Researcher: A tryptophan sits on one of the helices of this site, in a lytic murein transglycosylase from Kineosporia. The binder is a nanobody, numbered sequentially along its chain.

Target: MSELQAQAGKAETALEEARRTLRRLDRKAQQAKAADEARRELARVQRVADAKRRNATSKVVTALGIPADFEKAYRAAGSRCVGLRWTLLAAVGQVESGHGRNVGPSSAGAKGPMQFMAPTFAAYGVDGDGDGVIDVWDPEDAIFSAARYLCASGLDDAKQDSAARDRDALFAYNRADWYVDLVLSAEQAILSKMG

Starting nanobody: DVQLVESGGGLVQAGGSLRLSCAASGFTISDGIMYWGRQAPGKGREWVSGILVPSNIIAYASSVKGRFTISRDNAKNTLYLQMNNLKPEDTALYYCARALVSLKGFDYWGQGTQVTVSS

Modelled complex:
């Protein structure tokens, strides 16, 4: 009598533990399914964004040889601080990606049309097109974020010599004299076409 | 399989000229950044001149501006450096390089061609 009651209690405890285990496994399976669906949706969203970037890059080129959407973004972002101008942003975009033709990632992990490293973009990212998403691959977001970074890197110093501001900010972007010289040469090429 | 092979180096008297060539294979010099660098004995590598393709935006180090000219020939997939009015301080191993998609990454370099300028 009492031995059968003890065995029944152990069986009920074992059943309850098994039910808890099944509920836990079911929740893990539901979470894995949701995670897989989220990964598929992210991939789909990225493919759509990539198609939009390729389409925008190939649609229209301005008289300056710059894709129209890129030039619009450079001009919109180019007044952020006293030392910045849209032609400098355009020169950086030319050198970093050819205005979105070669967006990476680099071997060092730089990404998008303005070639941001992830920690830098996390610190300086800007929603440039107002769509509520800050995306390193989006030309508008990348260009406005580059404007913010260059201004914070010395271009906003009204008292500094303008040539020194340019070199300091560009060197912060990529620590190489050849990079600084190449970007400044690219800007001069743009300015000369504007006549 | 990217390969860059430099040629055209040699011994030349000060004031003389040389034309360096860099033959590229494994990629096309049609989009991106190509440059010439040099390394003198006992010194670090020095950037000399670069060209952004296809726009042909060019920059020179101040030490060579006005004396050196970078150019390319798309049909031959070749980068050139015309060096005029050579000076003893131009003596170095000259190499061409390709920057990858991003300038913040790894560059490919050739083995180099020796230029020796005697006084």
């Amino acid at each position: 009598m009492s031995e059968l009651q003890a065995q029944a209690g152990k069986a009920e405890t074992a059943l309850e533990e098994a039910r808890r285990t099944l509920r836990r496994l079911d929740r893990k399976a539901q979470q894995a399914k949701a995670a897989d669906e989220a990964r598929r949706e992210l991939a789909r969203v990225q493919r759509v964004a990539d198609a939009k970037r390729r389409n925008a890059t190939s649609k229209v080129v301005t008289a300056l040889g710059i894709p129209a959407d890129f030039e619009k973004a450079y001009r919109a972002a180019g007044s952020r601080c006293v030392g910045l101008r849209w032609t400098l942003l355009a020169a950086v975009g030319q050198v970093e990606s050819g205005h979105g033709r070669n967006v990476g990632p680099s071997s060092a992990g730089a990404k998008g049309p303005m070639q941001f490293m992830a920690p830098t973009f996390a610190a300086y990212g800007v929603d440039g097109d107002g769509d509520g998403v800050i995306d390193v691959w989006d030309p508008e977001d990348a260009i406005f974020s580059a404007a913010r970074y260059l201004c914070a890197s010395g271009l906003d110093d009204a008292k500094q010599d303008s040539a020194a501001r340019d070199r300091d900010a560009l060197f912060a972007y990529n620590r190489a004299d050849w990079y600084v010289d190449l970007v400044l040469s690219a800007e001069q090429a743009i300015l000369s076409k504007m006549g | 399989d990217v390969q860059l092979v430099e040629s055209g180096g040699g011994l030349v008297q000060a004031g003389g000229s040389l034309r360096l060539s860099c033959a590229a294979s494994g990629f096309t010099i049609s989009d991106g950044i190509m440059y010439w660098g040099r390394q003198a004995p006992g010194k670090g590598r020095e950037w000399v001149s670069g060209i952004l393709v296809p726009s042909n935006i060019i920059a020179y180090a101040s030490s060579v501006k006005g004396r050196f000219t970078i150019s390319r020939d798309n049909a031959k997939n070749t980068l050139y450096l015309q060096m005029n009015n050579l000076k003893p301080e131009d003596t170095a191993l000259y190499y061409c390089a390709r920057a990858l998609v991003s300038l913040k990454g790894f560059d490919y370099w050739g083995q180099g061609t020796q230029v020796t300028v005697s006084s």

Modeller: Every structure and binding effect here is computed, not measured. That tryptophan is the target's Trp178, initially touched by the binder's Trp47 and Leu103.

Researcher: The first trial pairs Ala59→Trp in CDR2 with Val101→Leu in CDR3. The alanine rests on the target's Asp181 and Leu182, the valine on its Asn102. What happens?

Modeller: Computed binding goes down, and the starting design remains the baseline. No reliable pose emerges. Tryptophan may be too bulky there, but the two effects cannot be separated.

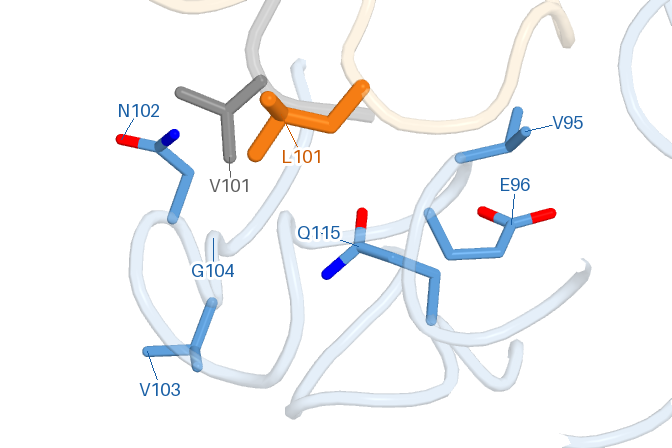
Val101→Leu overlaid on the earlier pose near target Asn102, with the old side chain gray, the new one orange and target residues blue. In every panel, a dashed line is a polar contact in that particular model; the discussion ignores those that don't recur across predictions.

Researcher: What about Pro54→Glu in CDR2, where proline has no consistent target contact?

Modeller: Predicted affinity is higher, so Glu54 joins the baseline. It forms a salt bridge with the target's Arg101, the likely source of the gain. Elsewhere, binder Ser55, Ala99 and Val101 pick up target Gln94, Trp178 and Glu96 respectively, while some CDR3 contacts disappear.

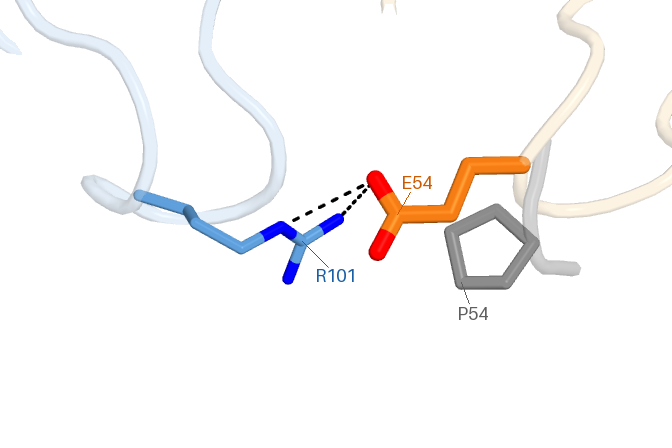
Pro54→Glu with target Arg101.

Researcher: And Ser55→Arg next door? That serine hydrogen-bonds to the target's Gln94.

Modeller: Computed binding is about the same, and serine stays. Arginine keeps the hydrogen bond and lies against Gln94, but its positive charge approaches the target's Arg101 and Lys193, perhaps cancelling any benefit.

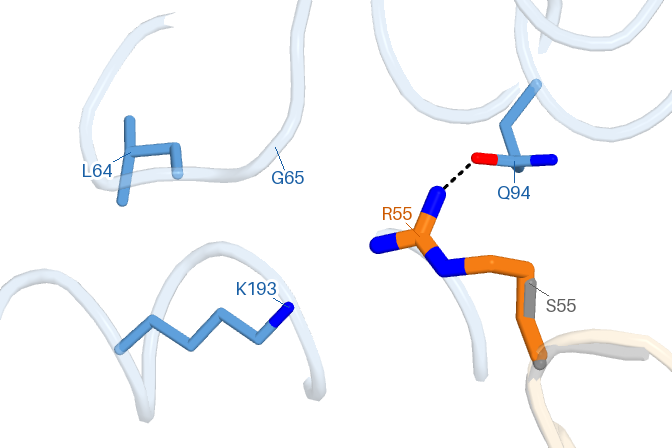
Ser55→Arg near target Gln94 and Lys193, with the old binder overlaid on the new pose.

Researcher: In CDR3, Ser102 hydrogen-bonds to the target's Ser106, and Leu103 leans on its Trp178. What do Ser102→Gly and Leu103→Gly do together?

Modeller: The modelled interaction gets stronger, and both are kept. The Gly102 backbone hydrogen-bonds to target Glu96, while Gly103 only grazes target Ala108 and Asn174. Shedding side chains may let the loop settle better, though this trial cannot credit either mutation alone.

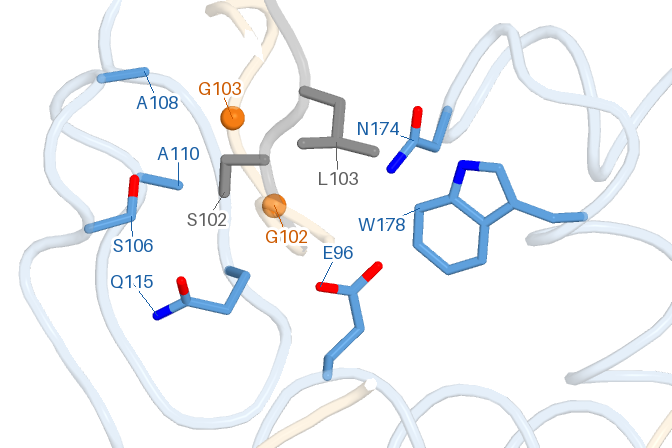
Ser102→Gly and Leu103→Gly with target Glu96, Ser106, Asn174 and Trp178.

Researcher: Binder Val101 now sits against the target's Glu96. How does Val101→Pro fare?

Modeller: Computed binding goes up, making this the baseline. Proline rests on target Gln115, the Gly102 backbone bonds to target Asn174, and binder Lys104 meets target Met117. The ring restricts the backbone, which may steady a glycine-rich loop.

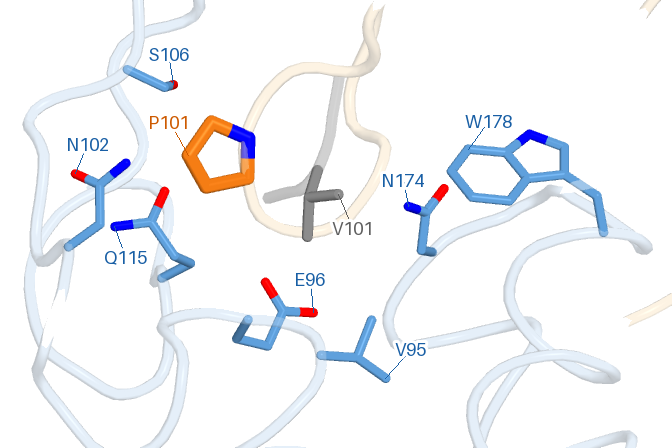
Val101→Pro with target Glu96, Gln115 and Asn174.

Researcher: What of Leu52→His in CDR2, where leucine contacts the target's Gln94?

Modeller: Predicted affinity is far lower, so leucine stays. The complex cannot be placed with confidence. A flat, polar ring may be a poor substitute for leucine's nonpolar branches.

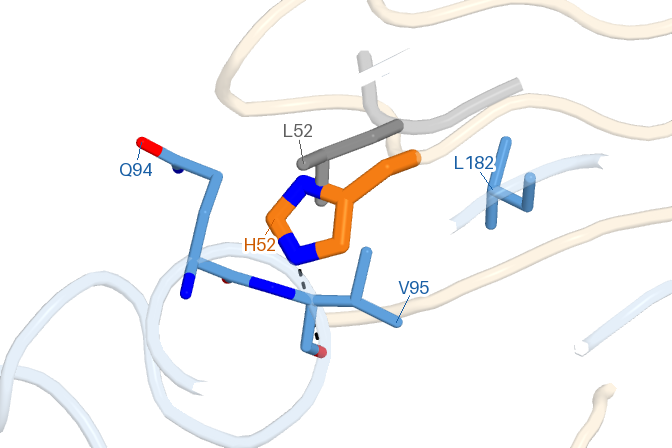
Leu52→His with target Gln94, Val95 and Leu182.

Researcher: Ile33 in CDR1 nestles against the target's Trp178 and Leu182. What follows from Ile33→Tyr?

Modeller: The modelled interaction gets much weaker, and the baseline is unchanged. There is no dependable pose to inspect, but tyrosine could be too long or too polar for this hydrophobic spot.

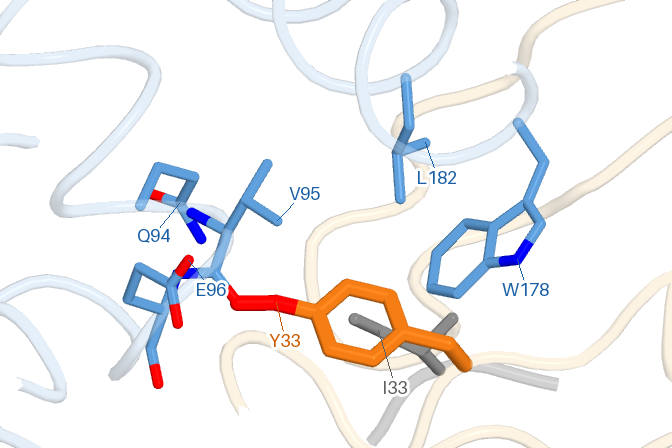
Ile33→Tyr with target Val95, Trp178 and Leu182.

Researcher: Gly102→Ser restores the original residue where the binder's backbone bonds to target Asn174. What is the result?

Modeller: Computed binding goes down, so glycine is retained. Serine touches target Gln115, and its backbone bonds to target Glu96 instead. Glycine itself therefore seems useful in this loop, possibly because it allows a backbone shape that serine disfavors.

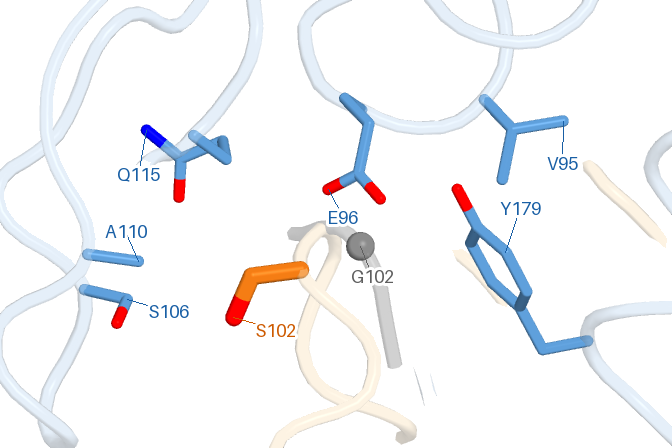
Gly102→Ser with target Glu96 and Gln115.

Researcher: How about Pro101→His with Gly103→Tyr? The proline lies on target Gln115, and this glycine's backbone now hydrogen-bonds to target Asn174.

Modeller: Predicted affinity is much lower, and neither is kept. Histidine contacts target Asn102, tyrosine merely brushes target Glu96 and Asn174, and binder Gly102 loses its bond to Asn174. Added bulk may displace the loop, with either mutation or both responsible.

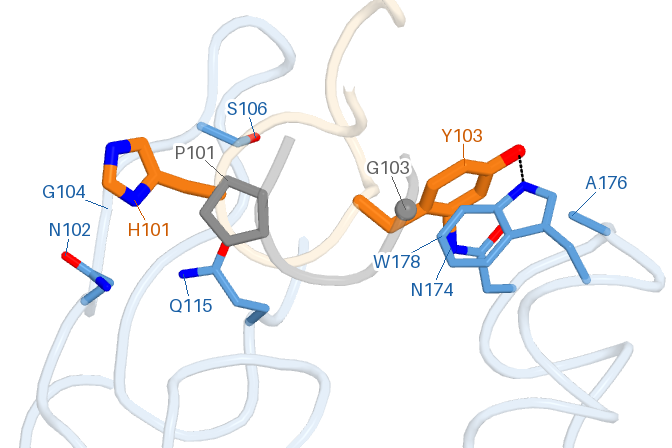
Pro101→His and Gly103→Tyr with target Asn102, Gln115 and Asn174.

Researcher: Tyr35 in CDR1 touches the target's Trp178. What does Tyr35→Arg do?

Modeller: The modelled interaction gets stronger, and Arg35 enters the baseline. It also lies against Trp178, while binder Phe106 loses contact with that ring. A positive charge beside an aromatic face can make a favorable cation–π interaction, although the contacts alone do not explain the gain.

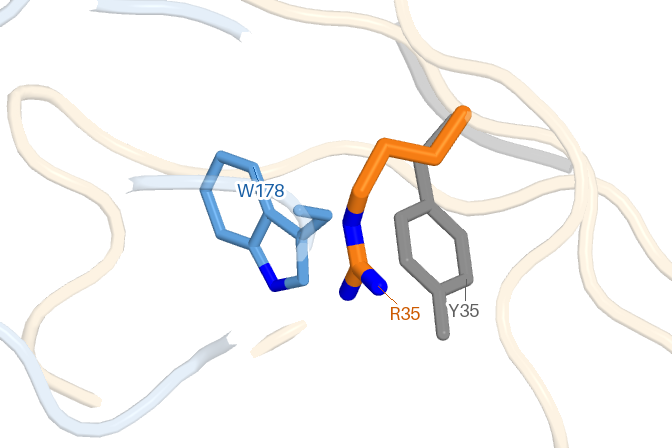
Tyr35→Arg with target Trp178.

Researcher: And Pro101→Gln, replacing the proline that rests on target Gln115?

Modeller: Predicted affinity is essentially unchanged, so proline remains. Glutamine still touches Gln115 and adds packing and hydrogen bonds with target Asn102, including its backbone. Those may simply offset the loss of proline's rigidity.

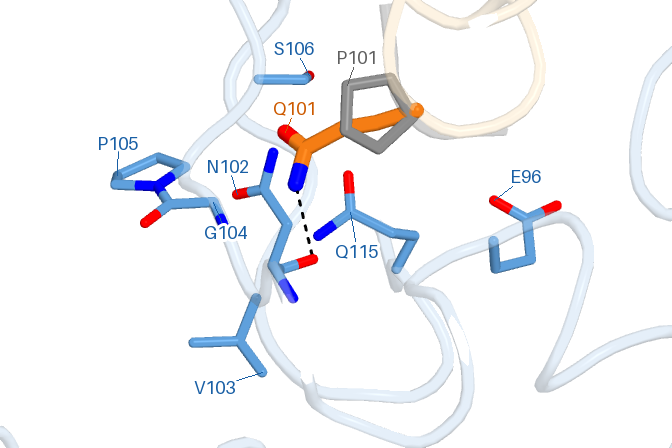
Pro101→Gln with target Asn102 and Gln115.

Researcher: Ile57 in CDR2 covers the target's Ser185 and Ala186. What comes of Ile57→Val?

Modeller: Computed binding holds roughly level, and the baseline keeps isoleucine. Valine reaches the same residues, suggesting that the extra carbon contributes little.

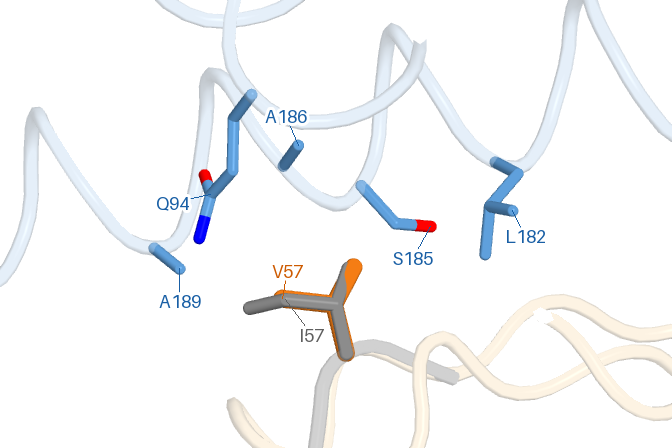
Ile57→Val with target Ser185 and Ala186.

Researcher: What about Leu52→Asn? Here the leucine contacts both Gln94 and Val95 of the target.

Modeller: The modelled interaction gets far weaker, and the mutation is dropped. No trustworthy pose results. Asparagine is close to leucine in size, so this trial and the histidine one suggest a need for nonpolar character.

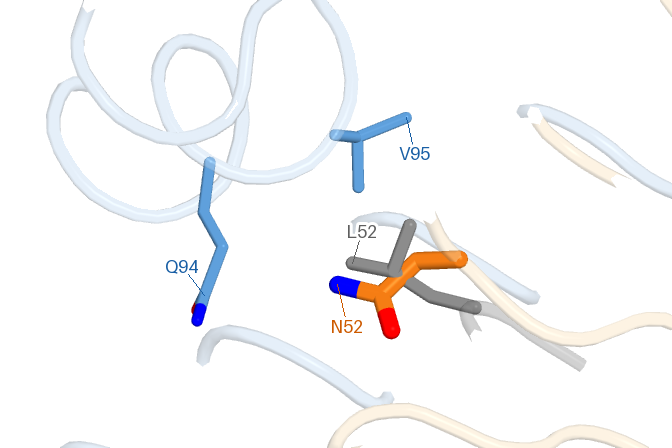
Leu52→Asn with target Gln94 and Val95.

Researcher: How does Ile33→Asp fare, at the position touching target Trp178 and Leu182?

Modeller: Computed binding goes down sharply, leaving isoleucine in place. The pose is uncertain, but burying a negative charge against hydrophobic side chains would probably be costly.

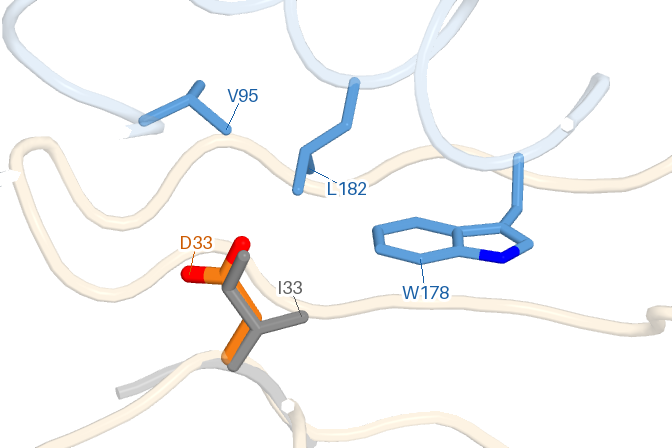
Ile33→Asp overlaid on the earlier pose near target Trp178 and Leu182.

Researcher: And the uncharged Ile33→Asn, facing those same target residues?

Modeller: Predicted affinity is again far lower, with no convincing pose, so the baseline stands. Charge alone seems not to be the explanation. Tyrosine, aspartate and asparagine together point to a preference for a compact hydrophobic side chain.

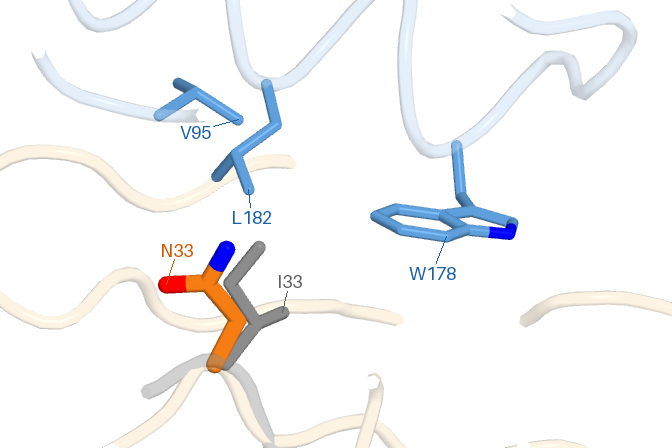
Ile33→Asn overlaid on the earlier pose near target Trp178 and Leu182.

Researcher: Which design is best overall?

Modeller: The one carrying Tyr35→Arg, Pro54→Glu, Val101→Pro, Ser102→Gly and Leu103→Gly. Its predicted affinity is far higher than the starting design's, and its interface is modelled with confidence.

Final nanobody: DVQLVESGGGLVQAGGSLRLSCAASGFTISDGIMRWGRQAPGKGREWVSGILVESNIIAYASSVKGRFTISRDNAKNTLYLQMNNLKPEDTALYYCARALPGGKGFDYWGQGTQVTVSS

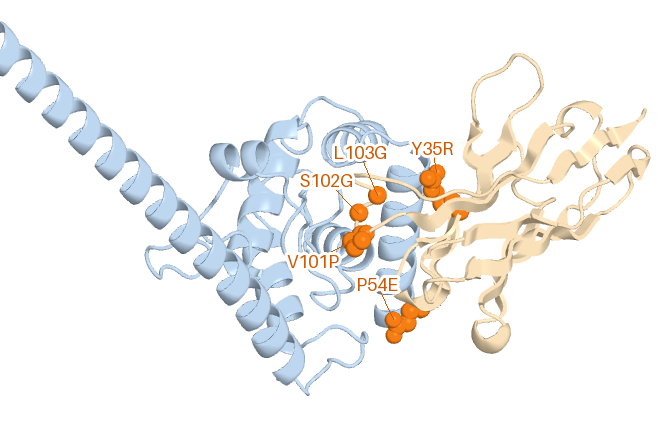
The final complex, with the target pale blue, the binder pale orange and side chains that differ from the start as orange spheres.

Researcher: So what does this target want from a binder?

Modeller: The predictions favor medium-sized hydrophobic side chains at the core: Ile33 against target Trp178 and Leu182, and Leu52 against target Gln94 and Val95. Around them, they favor Arg35 beside Trp178 and an acidic Glu54 opposite target Arg101. In CDR3 they prefer proline or glutamine at 101 followed by glycines, with the clearest evidence for Gly102. Binder position 57 accepts isoleucine or valine. The binder's Trp47, Ile58 and Lys104 also make contacts, but no trial tests them.

The predictions argue against polar replacements at binder positions 33 and 52 and, less certainly because those mutations come in pairs, against large aromatics at 59 and 103. Extra contacts alone, as with Arg55 or Gln101, need not raise computed binding.